A nanobody against a ubiquitin-like domain

The target was a ubiquitin-like domain-containing protein from Actinomycetes: MRVYLFGCASDDFLARVVVTPSERTVAQLAQQLVAWGLAPERGGSLSVRNEAGDLLDLDSTVSAAGLSNGDVFTVERG

The starting nanobody, numbered sequentially along its chain, was: QVQLQQSGGGLVQAGGSLRLSCAASGRTSSIYDAGWFRQAPGKEREFVGGIDLDDGSTTYADSVRGRFTISRDDAKATVYLQMNSLKPEDTAVYYCATAEEDGDDSSGVSPLIWGQGTQVTVSS

The two are predicted to dock like this:
Amino acid sequence: MRVYLFGCASDDFLARVVVTPSERTVAQLAQQLVAWGLAPERGGSLSVRNEAGDLLDLDSTVSAAGLSNGDVFTVERG
Amino acid sequence: QVQLQQSGGGLVQAGGSLRLSCAASGRTSSIYDAGWFRQAPGKEREFVGGIDLDDGSTTYADSVRGRFTISRDDAKATVYLQMNSLKPEDTAVYYCATAEEDGDDSSGVSPLIWGQGTQVTVSS
């Protein structure tokens, strides 16, 4: 199953909408945004938060992390 | 290389129906997913519904489920949004968007290519 998510990276206002298989991990989602230049390119740990600000487990799938169609996620550094 | 042209919006009375169209041109053979979104003035863009172009399965936001239907015509590379039982709260600019397989995407995560938007106004 695929889900549509609003992905934000860095502090700028520009969010992107992406489509992803729900079985991809939160880490895979974040890594793809970094590869596209839509998220911080600095090395080291990445973190992902939901709209409420909760830190998501990078090893969880998108579905297990509770991300559903229309949800927002933010890729941050450490 | 893919471009999307939308049509079919306009003014309609509450309870009425409209069908929106989203026609793709360019290298359309790699398109595998399509979605509809909407944005009312002063509000955030919201997901309306999507269709998996491989198997035809659809999903919808709760606010439109049972009233809106996504369909497609593969020969015309066109996706439709049939909107029935329209309410004033459905007033928004509607955007179609598609996902394209580029062959280099190791994660399966795809950015969307957007149509230009079409205004739908539902009067009470």

All structures and outcomes here are model predictions, plausible but not verified by experiment.

The first round combined two binder replacements, D33L in CDR1 and G108P in CDR3. D33 had formed a salt bridge with target R2 and a hydrogen bond to target Y4, while G108 only grazed the target. Modeling suggested that the binder lost much of its affinity. No reliable bound structure emerged. Leucine cannot make aspartate's polar bonds and proline restricts the backbone, so either could have been responsible.

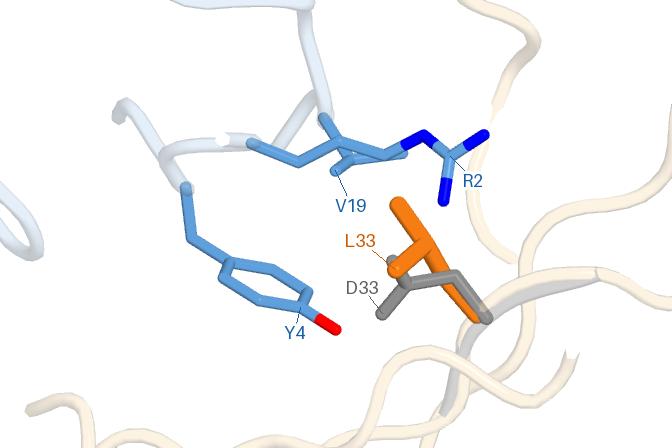
D33L laid onto the earlier pose beside target R2, Y4 and V19, with the old side chain gray, the new one orange and target residues blue. Dashes in these pictures mark polar contacts in a single prediction; the discussion ignores those that don't recur across predictions.

Round two tried S110H in CDR3, where the serine's backbone had hydrogen-bonded to that of target V19. The variant was predicted to engage the target less tightly than the running best. Its placement was uncertain, leaving the loss unexplained.

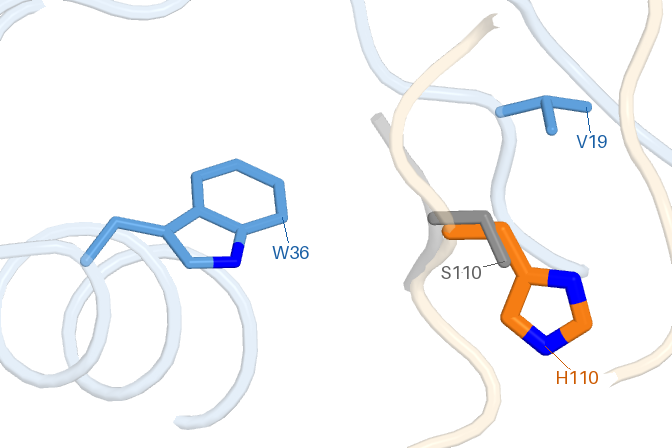
S110H with target V19 and W36.

Round three made V109I in CDR3. The valine had packed between target strand residues V18 and T20 and helix residues L29, Q32 and W36. In the model, the replacement appeared to boost binding, and it entered the running best. Isoleucine gave up W36, kept the other partners and reached target R24. Its extra carbon probably filled this largely nonpolar site better while preserving valine's branching near the backbone.

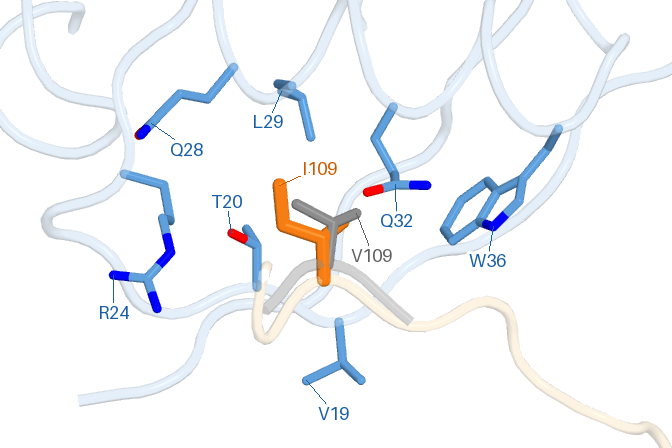
V109I with target V19, T20, R24, Q28, L29, Q32 and W36.

Round four tested I51V in CDR2, at a residue that only brushed target Y4. Binding was expected to be neither stronger nor weaker. Valine's contact was equally marginal, which probably explains the indifference, and I51 stayed.

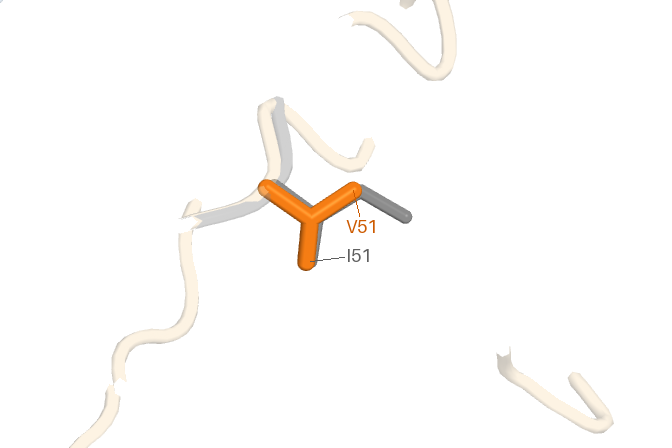
I51V, with no target residue near enough to be drawn.

Round five introduced D105E in CDR3, where aspartate had grazed target Q32. Modeling suggested that the binder retained its affinity. Glutamate found no lasting partner, so the longer acid apparently offered nothing, and it was not kept.

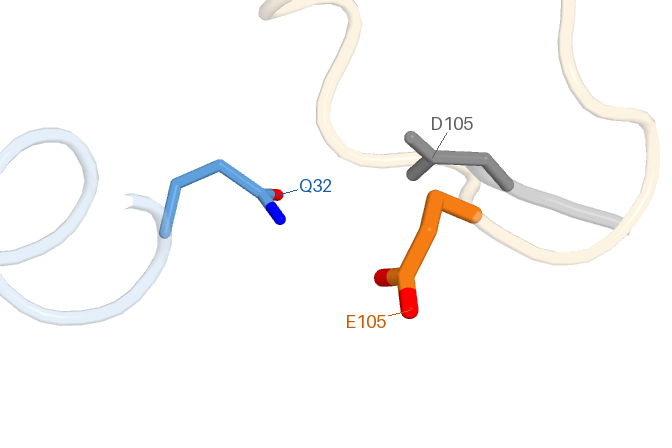
D105E with target Q32.

Round six paired G50I and D54E in CDR2. G50 had lightly touched target Y4, and D54, initially salt-bridged to target R2, now only skimmed it. The variant was predicted to bind less tightly than the running best. E54 stayed marginal. Binder I50 and D33 packed against Y4, but A34 lost its backbone hydrogen bond to that tyrosine, F47 lost its packing there, and I109 left target R24. The added bulk at position 50 may have displaced better contacts, although it was not tested alone.

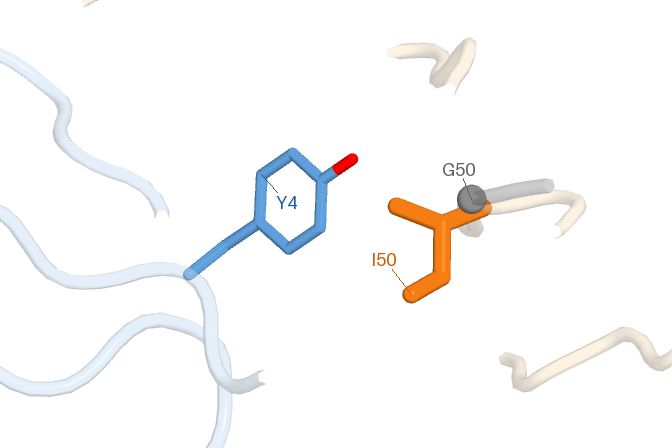
G50I with target Y4.

Round seven made S110G, at the binder serine paired through its backbone with target V19. The replacement appeared to compromise predicted binding. Glycine merely brushed target W36, and both the V19 bond and a backbone bond between binder L112 and target V17 disappeared. Glycine's flexibility may have loosened this strand-like pairing.

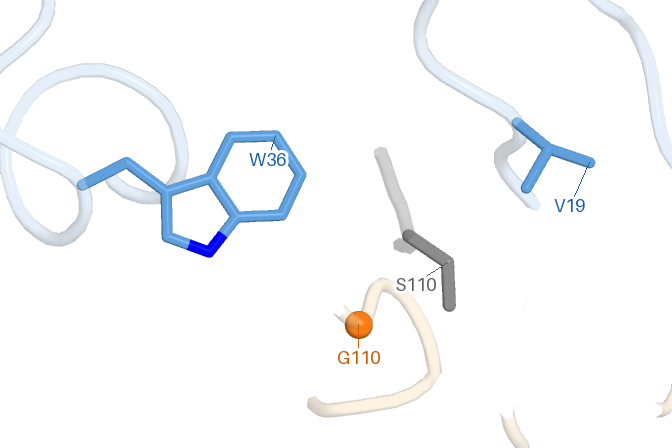
S110G with target V19 and W36.

Round eight combined I51L and I109L. Binder I51 had scarcely met target Y4, whereas I109 packed against target V18, T20, R24, L29 and Q32. There was reason to expect much weaker binding. The model gave no dependable pose. Leucine branches farther from the backbone and may have fitted poorly at 109, but a contribution from I51L could not be excluded.

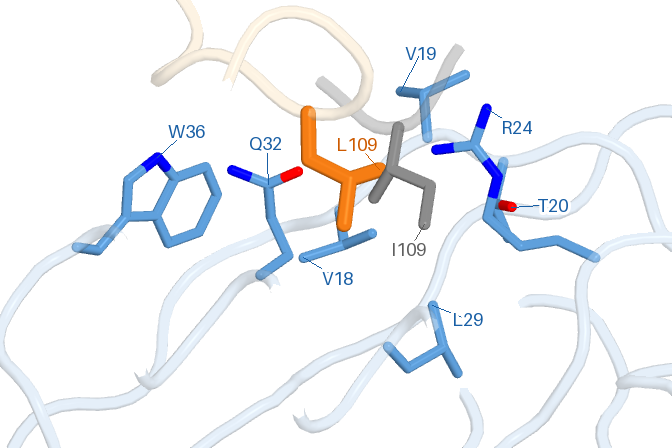
I109L with target V18, V19, T20, R24, L29, Q32 and W36.

Round nine placed I109W alone in that same site between the target's strand and helix. Modeling suggested a large loss of affinity, and the complex could not be placed with confidence. The rigid indole was probably too large for a space that accommodated valine and isoleucine.

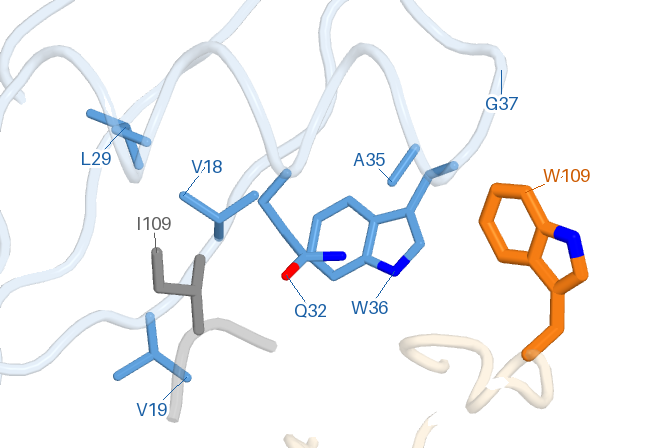
I109W laid onto the earlier pose, with target V18, V19, L29, Q32, A35, W36 and G37.

Round ten joined A34R in CDR1 with D54E. The backbone of A34 had hydrogen-bonded to target Y4, and D54 had skimmed target R2. This binder was predicted to engage the target far more tightly than the running best, and both replacements were carried forward. R34 kept the backbone bond, and E54 formed a salt bridge with R2. Binder G35 added a backbone hydrogen bond to Y4, D33 packed on Y4, and T59 hydrogen-bonded to target N69. Meanwhile, D33 lost its R2 bridge and binder L112 its backbone bond to target V17. The gain plausibly came from reseating CDR1 around Y4, though the two effects were not separated here.

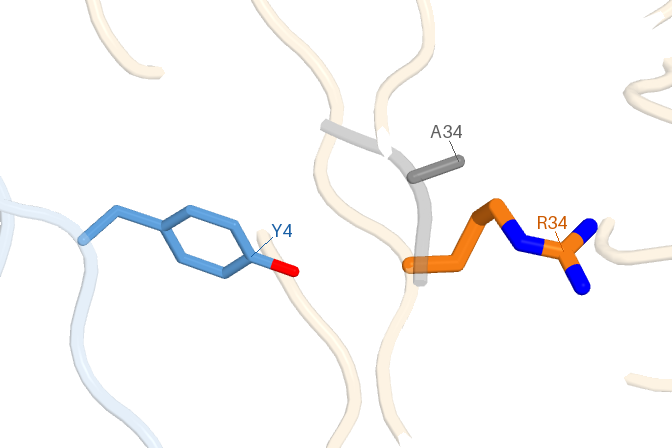
A34R with target Y4.

Round eleven combined D33L and I109L. In the new running best, D33 hydrogen-bonded to target Y4 and packed on Y4 and V19, while I109 packed on target T20 and made a backbone hydrogen bond to Q32. The pair appeared to compromise predicted binding severely. No trustworthy pose resulted. Each leucine had now featured in two large losses, but never alone.

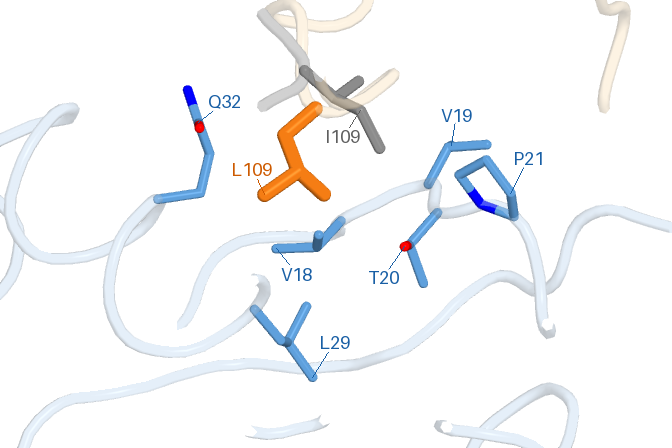
I109L with target V18, V19, T20, P21, L29 and Q32.

Round twelve tried E54D with G108A. Binder E54 had been salt-bridged to target R2, and G108 had no steady partner. Binding was expected to be essentially unchanged, and the running best stood. The shorter D54 only grazed R2, and A108 found no lasting contact. This particular bridge thus seemed dispensable, perhaps because other binder acids also served R2.

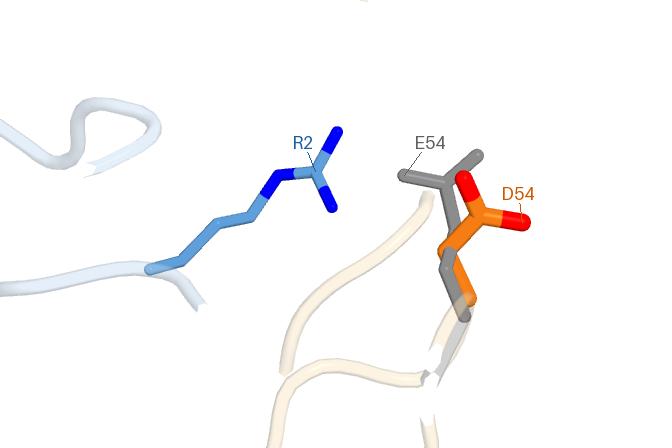
E54D with target R2.

Round thirteen paired R34A with E101Y in CDR3. The backbone of R34 had bonded to target Y4, and E101 had formed a salt bridge with target R2. Modeling suggested that the binder lost affinity. A34 kept the backbone bond, but Y101 scarcely reached R2. Binder D33 regained its R2 bridge and L112 its backbone bond to target V17, while D33's packing and G35's bond on Y4 vanished. Either the lost charge pair or the looser hold on Y4 could have been the cause.

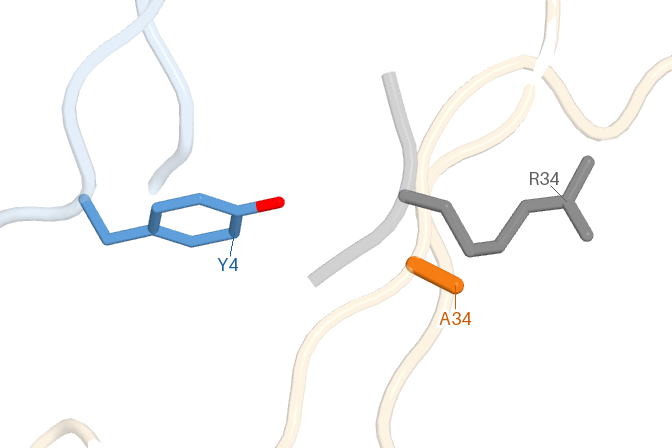
R34A with target Y4.

Round fourteen combined S110H and P111L in CDR3. Binder S110 by then only brushed target W36, against which P111 packed. The variant was predicted to bind more tightly and became the running best. H110 restored the backbone pairing with target V19, L111 packed on both R16 and W36, and binder F47 gained contact with target G70. Since S110H alone had fared worse in an earlier design, histidine's value probably depended on its surroundings, perhaps on a neighbor less rigid and longer than proline.

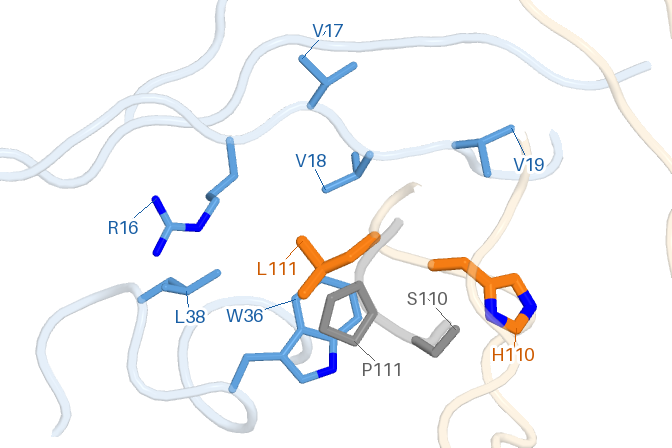
P111L and S110H with target R16, V17, V18, V19, W36 and L38.

Round fifteen made R34F and D105Q. Binder R34 had held target Y4 through its backbone, and D105 had grazed target Q32. The replacements appeared to weaken predicted binding greatly. F34 kept the backbone bond, and Q105 only brushed target Q32 and W36. Binder D33 regained its bridge to target R2, but D52 and E54 lost theirs, and T59 lost its bond to target N69. Phenylalanine may have shifted CDR2 indirectly, although D105Q could also have contributed.

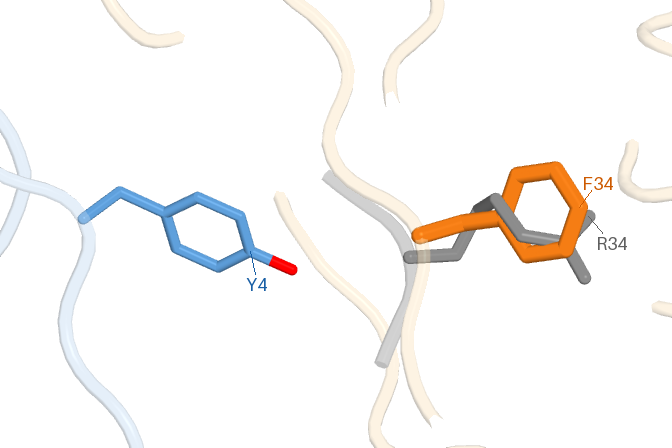
R34F with target Y4.

Round sixteen tested L112F in CDR3, where leucine had packed against target Y4, V17 and V19. There was reason to expect far weaker binding. No credible pose was obtained, suggesting that this nonpolar patch lacked room for a broad, flat ring.

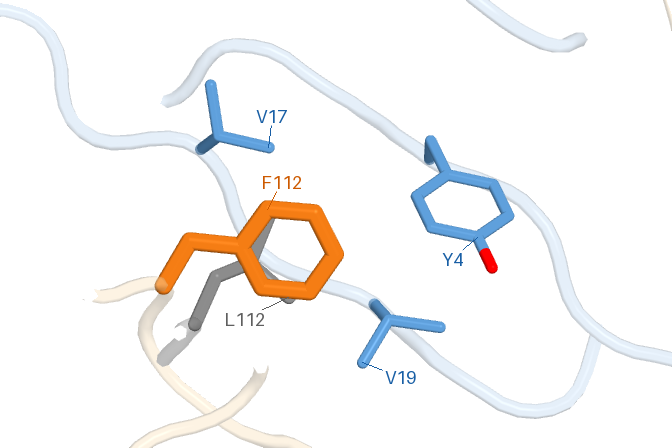
L112F with target Y4, V17 and V19.

Round seventeen combined E54Q and L111W. Binder E54 had bridged to target R2, and L111 had packed on target R16 and W36. Modeling suggested a steep fall in affinity. Q54 made only a hydrogen bond to R2, W111 added target L38 to leucine's partners, and binder I109 gained packing on target V18. These contacts did not readily explain so large a loss, though the missing charge or the added bulk might have mattered.

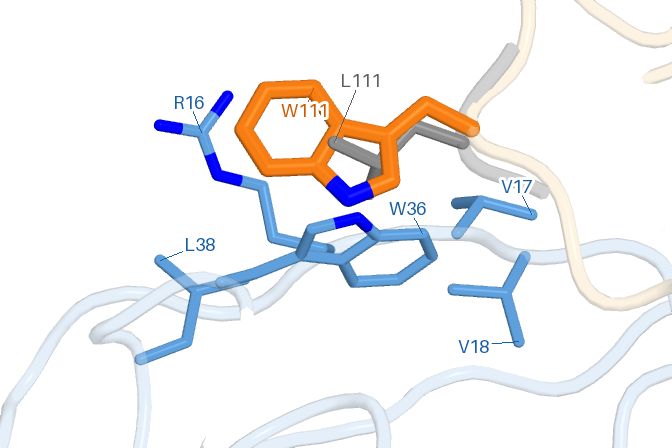
L111W with target R16, V17, V18, W36 and L38.

Round eighteen made R34A alone, at the binder residue whose backbone bonded to target Y4. The variant was predicted to bind less tightly than the running best. A34 kept that bond, but binder G35 lost its own, and D33 exchanged its hydrogen bond and packing on Y4 for a bridge to target R2 and packing on V19. Binder E44 also came near the like-charged target E51. Arginine therefore seemed to help indirectly, by positioning its neighbors against Y4.

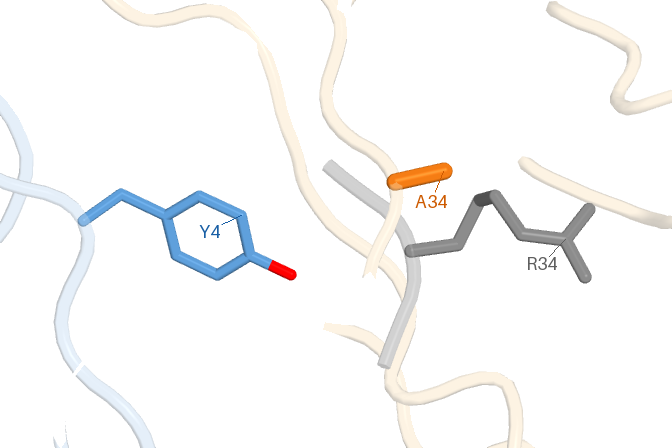
R34A with target Y4.

The best design overall came from round fourteen and carried A34R, D54E, V109I, S110H and P111L. It was predicted to bind far more strongly than the starting nanobody, with a confidently modeled interface. Its sequence was: QVQLQQSGGGLVQAGGSLRLSCAASGRTSSIYDRGWFRQAPGKEREFVGGIDLEDGSTTYADSVRGRFTISRDDAKATVYLQMNSLKPEDTAVYYCATAEEDGDDSSGIHLLIWGQGTQVTVSS

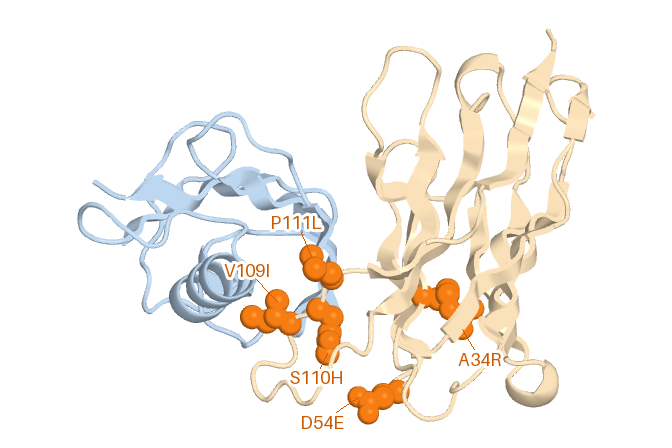
The whole final complex, with the target pale blue, the binder pale orange and side chains that differ from the start as orange spheres.

The predictions favor a binder that surrounds target Y4, with hydrogen bonds from D33 and the backbones of positions 34 and 35, and aromatic packing from framework F37 and F47. Arginine is preferred at binder position 34, apparently for the arrangement it supports. Target R2 calls for nearby acids, here binder D52 and E54, with aspartate also tolerated at 54.

In CDR3, the predictions favor medium-sized aliphatic side chains: isoleucine at 109 between the target's strand and helix, leucine at 111 against target R16 and W36, and leucine at 112 over target Y4, V17 and V19. Binder position 110 should keep its backbone paired with target V19, as histidine did beside L111. They argue against tryptophan at 109, phenylalanine at 112 and glycine at 110. Leucine at 33 or 109, isoleucine at 50, phenylalanine at 34, glutamine at 54 and tryptophan at 111 also warrant caution, though each was tested only alongside another replacement.